The target is adenosylcobinamide kinase from Bacillaceae, an enzyme of coenzyme B12 biosynthesis. The site considered here combines helical surface with several loops and presents aromatic, polar and charged side chains.

The target sequence, which may be one domain of the protein, is: MLTFVCGGVRSGKSNWGEKAAEKLRRADGKLIYLATAQPSDEEMKNRILLHQRERQAKCAEWTTIEQSVKLDACADFLRNHDILFLDCLTTWLSNEMFIDFNRQLQPKDIKRRIIAAVAALERACNHVIIISNDLFHEPIPHDKHVYRYIRVLGELHQYFVHHAKTAVKMEAGRPVVMKGEVLR

The starting design is a 70-residue helical minibinder: MSRAELKKEIIELALELLRAAKNEKAYKRFWRIFIRYMEILSDGSSPEELKEFLKKLKKLKDKLSKGGKS

Backbone model:
Amino acid sequence: MLTFVCGGVRSGKSNWGEKAAEKLRRADGKLIYLATAQPSDEEMKNRILLHQRERQAKCAEWTTIEQSVKLDACADFLRNHDILFLDCLTTWLSNEMFIDFNRQLQPKDIKRRIIAAVAALERACNHVIIISNDLFHEPIPHDKHVYRYIRVLGELHQYFVHHAKTAVKMEAGRPVVMKGEVLR
Amino acid sequence: MSRAELKKEIIELALELLRAAKNEKAYKRFWRIFIRYMEILSDGSSPEELKEFLKKLKKLKDKLSKGGKS
């Protein structure tokens, strides 16, 4: 099962997704937070650590996994009753596109790998919740790498809205249903 | 300065940093800053928030002009 959640920064998407994961949690399953951000600078490291401490303080049952690329490898840590909270697709795509900066991977190949990895994660656990950012309301700068990123991200958003059981866009803390029903 | 003018200046400076990256590690770092900036833009940030972000980018550019030589 897949739930797709998108929105801007401060939209409430992470908080909503965490609450959705807690409601979906089975007594014999774990809540697993998958952090895709790389600790590449001190500000980012501190944000990751603070976010982990806040989650643990709210719910002692969260387990954090850090993986920036090839997220299907995380399937080996999952059990059928687990809930996976993936934070986030925008960072994950960024990481995947720049593993091979000089190899000029085709947009179709990157998209296929991410879709296949999500499918593998869905098979390995009860439910996957994907958090993503809505970056499509601003002018796209004239740069080939930015065009590729925005194109692939847009295609992934379309795919995950179509594929997910539930798809939600967060607007100022409120869920707007794009597909399915909002779990209460 | 208007919101639109601030956004344009921030985009141009962020792209300048991306294009100035000397190696893959520097490019990845600047790319993450650029993606973070794109997120802030989509969120409808205030002119004050945009000015603060622009100031941070200018400081980073200045550091790279002085320290990136070494």

All structures and binding outcomes described here are predicted by computer, not measured in a laboratory. Substituted residues always belong to the binder, and each step is built on and compared with the best design so far.

The first step, W31F/I40L/S46T, changes two residues in helix 2 and one in the following loop. Their original contacts are unknown, because the starting design cannot be placed reliably on the target. The combination is likely an improvement in binding, and it is kept. F31 nestles against the target's S94, F98, H145, V146 and Y149, while L40 grazes target V9 and T46 makes no lasting contact. Phenylalanine plausibly suits this largely nonpolar patch, although the three substitutions share the credit.

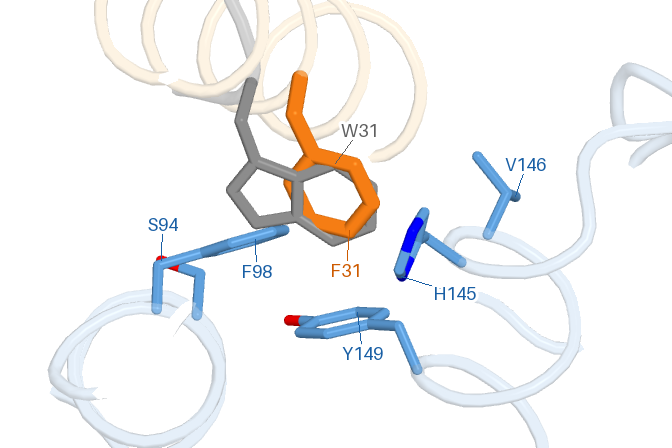
W31F beside the target's F98, H145, V146 and Y149, with the old side chain gray, the new one orange and target residues blue. Throughout, dashed lines are the polar contacts of just the one model drawn; the text follows the consensus of the predictions, so the two can differ.

Next, E39D shortens a helix 2 glutamate that hydrogen-bonds to the target's T90 and N133. Predicted binding stays level, and E39 is retained. The aspartate keeps the bond to N133, loses T90 and touches target V9, while binder E24 gains a bond to target N102. These changes may roughly cancel.

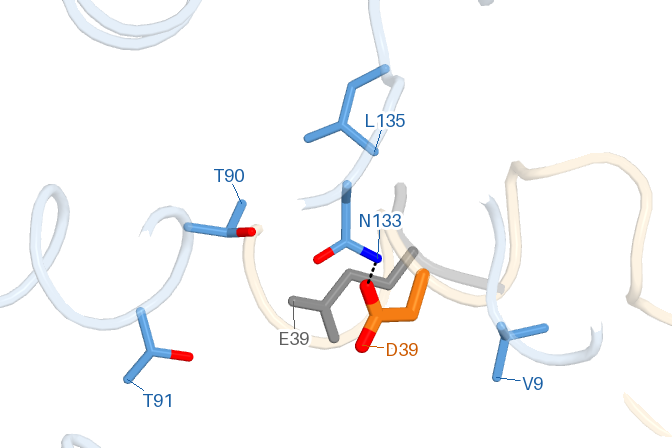
E39D with the target's V9, T90 and N133.

In K8R/E24Q/S45R, only E24 has a steady contact to begin with, lying against the target's F101. The predicted outcome is a large gain, and all three substitutions are carried forward. Q24 hydrogen-bonds to target N102, and R8 stays clear of the target. R45 lies against target R10 despite their like charges, and binder G44 adds a backbone hydrogen bond to R10. Better anchoring at both ends of helix 2 may explain the gain, though no single substitution is isolated.

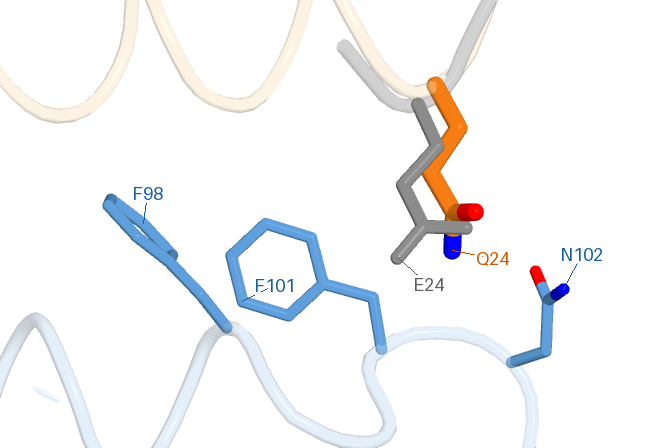
E24Q with the target's F98, F101 and N102.

K28D/E39R reverses two charges on helix 2, where K28 rests on the target's F98 and E39 bonds to its T90 and N133. In silico, affinity declines steeply, and no dependable binding mode remains. Aspartate lacks the long aliphatic stem that lysine lays against F98, and arginine is bulkier than glutamate and donates hydrogen bonds instead of accepting them. Either could be responsible.

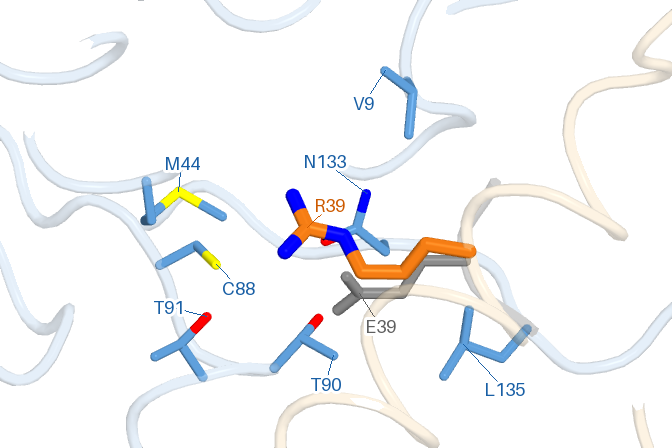
E39R with the target's T90, N133 and L135.

L15Y replaces a helix 1 leucine that touches the target's P141. The substitution is likely an improvement, and it joins the best design so far. Y15 lies along the target's E138, H142 and D143, hydrogen-bonding to E138 and the backbone of H142. A ring tipped with a hydroxyl seems to serve this polar loop better than a purely hydrocarbon side chain.

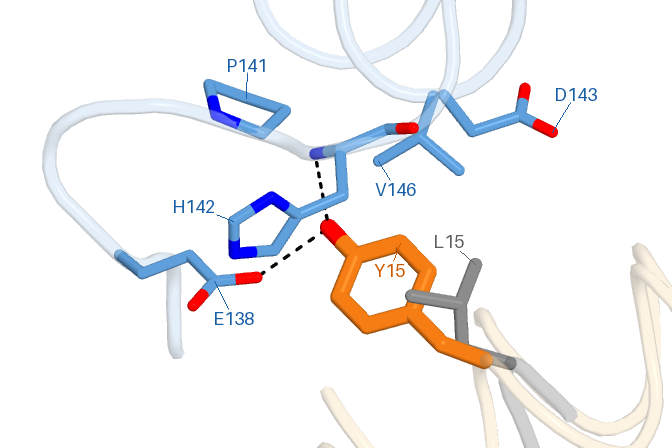
L15Y with the target's E138, P141, H142 and D143.

Y27I/F31E/F34L exchanges three aromatic residues. Y27 touches the target's F98, F101 and H145 and bonds to its D143, F31 occupies the patch between target F98 and Y149, and F34 meets target V146. Predicted binding drops sharply, and the binder can no longer be placed with confidence. Putting a carboxylate into the nonpolar patch is a probable cause, as is losing the ring and hydroxyl of Y27.

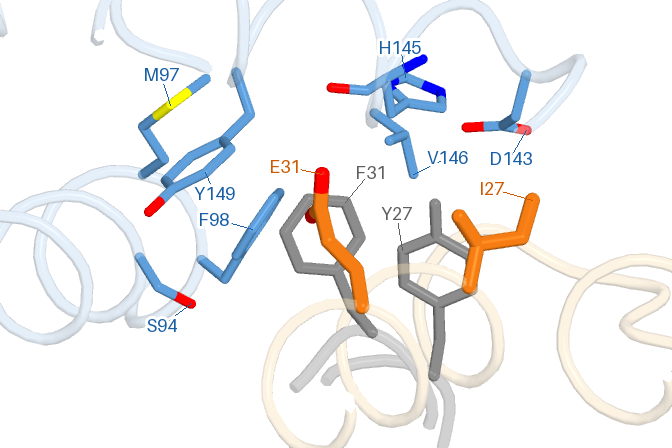
F31E and Y27I with the target's F98, D143, H145 and Y149.

Q24H/K28R/F31W acts on the same face of helix 2. Q24 touches the target's F101, K28 contacts its F98 and bonds to that residue's backbone, and F31 sits in its patch. The computed outcome is a large loss, with no clear docking position. Tryptophan, also present in the poorly placed starting design, may be too large here, but the other two substitutions could contribute.

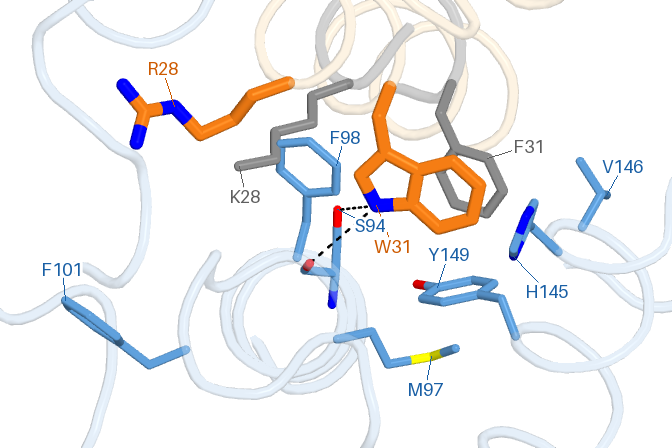
F31W and K28R with the target's F98, F101, H145 and Y149.

S42A removes one hydroxyl, from a serine that fits against the target's D134 and L135 and bonds to the backbone of D134. Modelled affinity falls far below that of the best design so far. Alanine only brushes these residues, and binder M38 loses its backbone hydrogen bond to target F136. The serine's bond appears to hold the end of helix 2 in register with this loop.

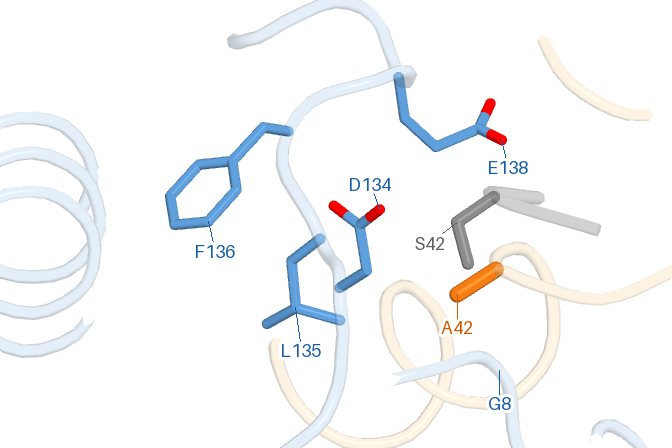
S42A with the target's D134, L135 and F136.

S42A/D43S/E49L combines that substitution with two more. Binder D43 touches the target's G8 and V9 and bonds to the backbone of V9 and R10, while E49, in helix 3, forms a salt bridge with target R10. The combination is likely a severe setback, and the model finds no convincing complex. S42A is costly by itself, so the price of removing the two carboxylates cannot be separated out.

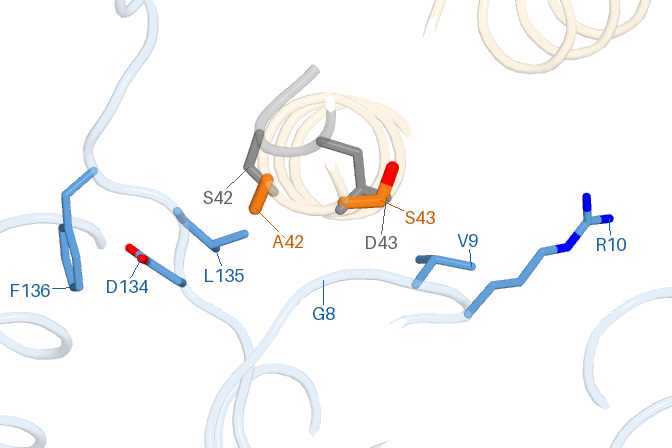
S42A and D43S with the target's V9, R10, D134 and L135.

D43P alters only the aspartate that bonds to the target's backbone at V9 and R10. Predicted binding drops heavily, leaving the binder's position uncertain. Glycine-rich loops like this one in the target commonly cradle a phosphate with their backbone NH groups, and a carboxylate may be standing in for it. Proline cannot do so, and it also constrains the binder's own loop.

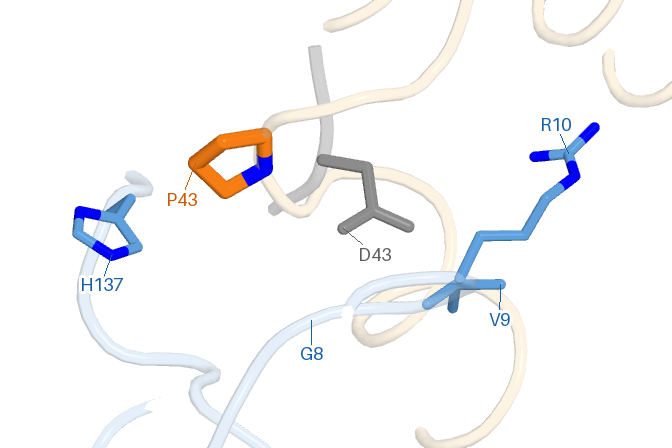
D43P with the target's G8, V9 and R10.

L41A trims a leucine that leans on the target's F136. The predicted outcome is a large loss. Alanine still reaches F136, but binder D43 no longer nestles against target V9. These modest changes do not fully explain the result; the leucine may provide more hydrophobic cover or support the neighboring binder loop.

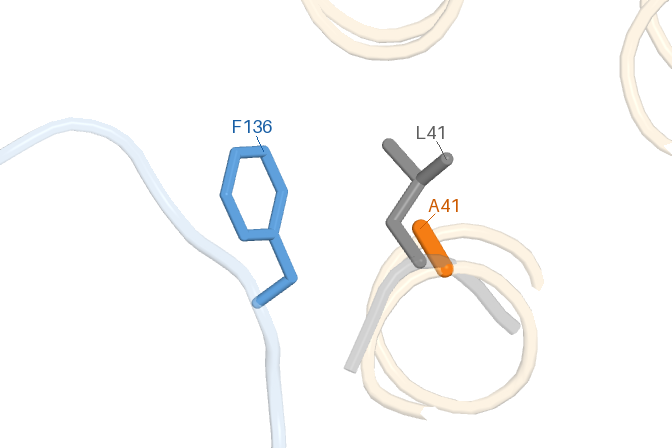
L41A with the target's F136.

Y15R/F31V replaces the tyrosine bonded to the target's E138 and H142, and the phenylalanine between its F98 and Y149. In silico, affinity declines greatly, and no reliable complex emerges. Valine is hydrophobic but probably too short to span the patch, and arginine may not reproduce the tyrosine's fit despite the acidic residues nearby.

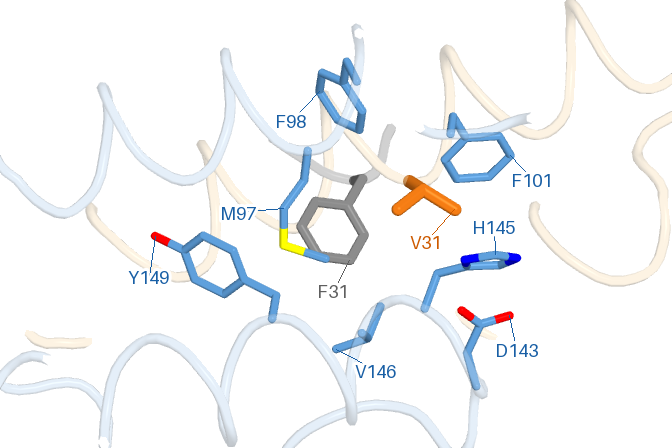
F31V with the target's F98, H145, V146 and Y149.

In L18F/K28Y/S42P, the outgoing residues touch the target's D143, F98 and D134, respectively. The set is likely a major setback. The binder shifts, and although F18 and Y28 each reach additional target residues, P42 makes only glancing contact and Y15 loses its bond to target H142. Like alanine, proline lacks the hydroxyl that bonds to D134, which may outweigh the added aromatic packing.

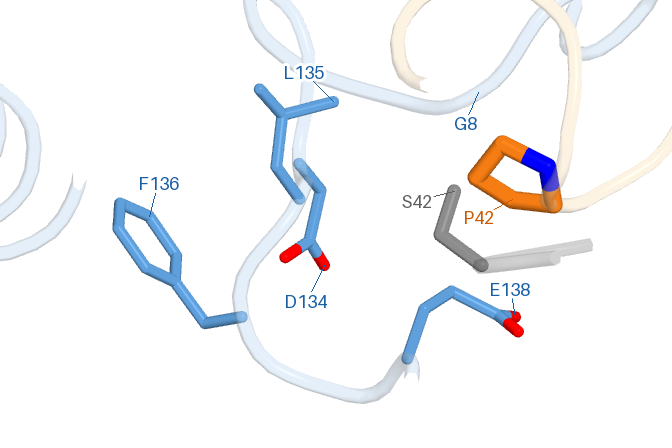
S42P with the target's G8, D134 and E138.

Q24F/R32L/E39F makes three polar residues hydrophobic. Q24 touches the target's F101, R32 touches its Q38 and bonds to its N95, and E39 bonds to its T90 and N133. Computed binding drops substantially. The binder moves: F24 meets target F98 and F101, F39 reaches target F136, Y149 and L153, and L32 scarcely meets the surface. The new packing apparently cannot repay the lost hydrogen bonds, including the one from binder M38 to target F136.

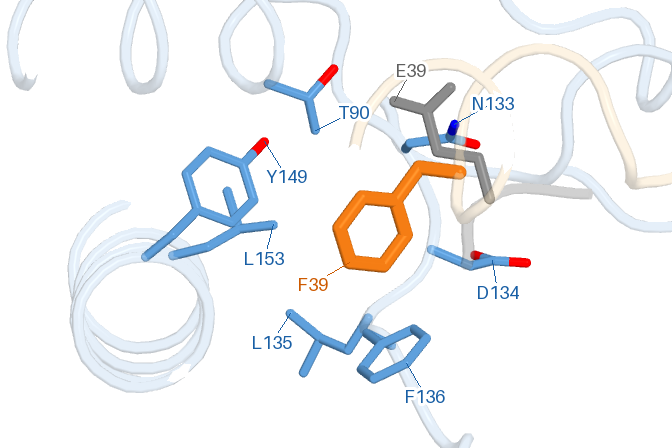
E39F with the target's N133, F136, Y149 and L153.

F34L/K59R changes a phenylalanine resting on the target's V146 and a helix 3 lysine with no lasting target contact. The predicted outcome is a gain, and both substitutions are kept. L34 still meets V146, and R59 stays off the interface. Binder Y15, Y27 and R32 gain packing against target V146, D143 and F98, respectively, though Y15 leaves D143. The smaller leucine may let its neighbors settle, but its effect is not isolated from that of K59R.

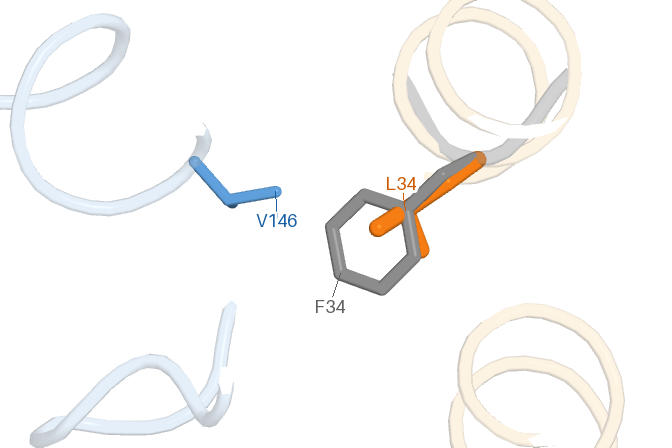
F34L with the target's V146.

Y15H/R45E/E49D involves the tyrosine on the target's H142 and V146, and two residues at its R10: R45 lies alongside it and E49 forms the salt bridge. Modelled affinity declines markedly. The binder shifts, H15 touches target P141 instead of H142, and E45 hardly meets R10, although D49 keeps the bridge. Histidine may lack the tyrosine's reach, and a complementary charge at position 45 does not rescue the combination.

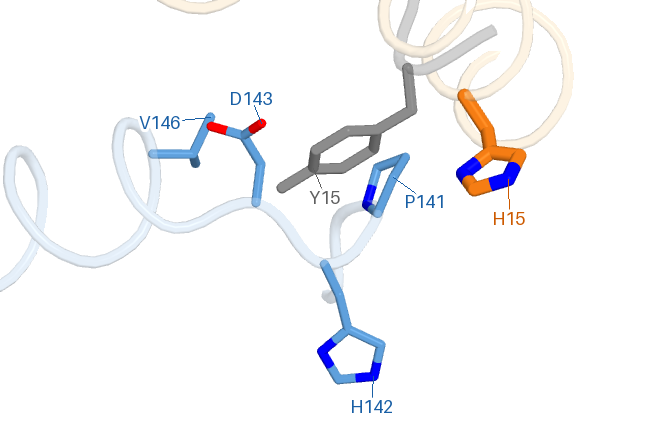
Y15H with the target's P141, H142 and V146.

F31Y/R32E adds a hydroxyl to the ring in the nonpolar patch and replaces an arginine that bonds to the target's S94 and N95 and lies on its F98. The pair is likely a serious setback, with no well-defined binding mode. The hydroxyl may find no room or partner, and glutamate lacks arginine's length and hydrogen-bond donors.

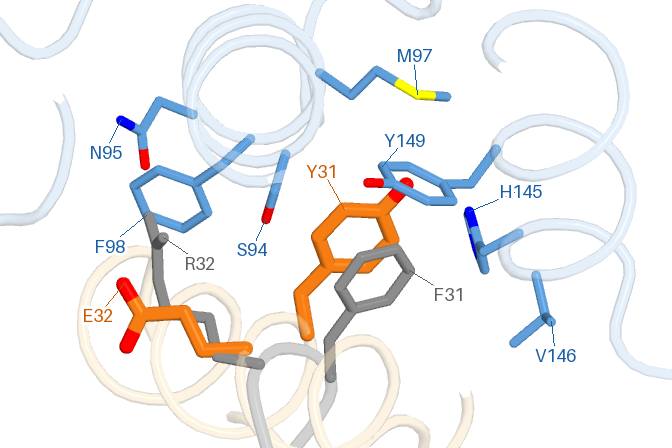
F31Y and R32E with the target's S94, N95, F98 and Y149.

L40I/D43L/E49A changes three residues facing one target loop: L40 touches its V9, D43 bonds to its backbone, and E49 pairs with its R10. Predicted binding drops steeply, and the binder's placement becomes unreliable. This fits a need for carboxylates at that loop, although L40I may also contribute.

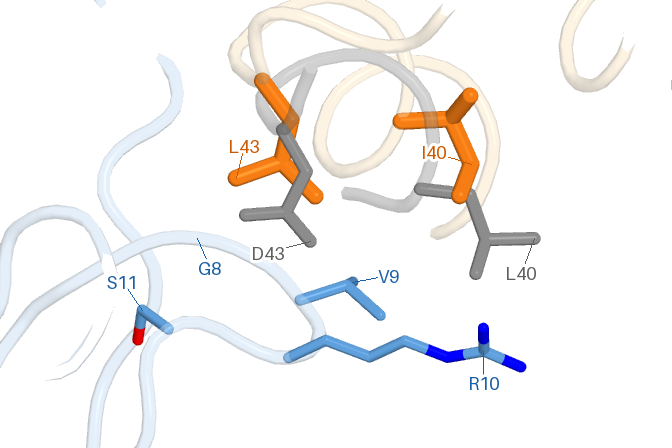
D43L and L40I with the target's G8, V9, R10 and S11.

The best design overall carries K8R/L15Y/E24Q/W31F/F34L/I40L/S45R/S46T/K59R. It is predicted to bind far better than the start, through a confidently modelled interface.

Its sequence is: MSRAELKREIIELAYELLRAAKNQKAYKRFFRILIRYMELLSDGRTPEELKEFLKKLKRLKDKLSKGGKS

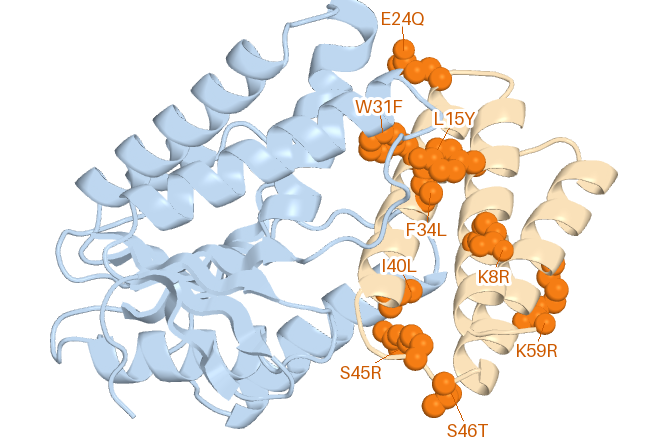
The final complex, with the target pale blue, the binder pale orange and side chains that differ from the start as orange spheres.

The predictions favor a binder that lays a helix across the target's nonpolar surface and secures it with hydrogen bonds. Binder F31 fills the patch of target F98, H145, V146 and Y149, supported by Y27, K28 and L34, while M38 and L41 cover target F136. Every variant replacing F31 fares much worse, though always alongside other substitutions.

Among the binder's polar residues, the predictions favor a serine at 42 for the backbone of target D134, an aspartate at 43 for the backbone of target V9 and R10, and a tyrosine at 15 for the loop around target H142. Position 39 accommodates either acidic residue near target N133, and Q24, R32 and E49 add bonds to target N102, N95 and R10, respectively. The clearest things to avoid are removing the hydroxyl at 42, placing proline at 43 and shrinking L41 to alanine. Combinations that trade polar anchors for hydrophobic bulk are also disfavored, even when they create new contacts.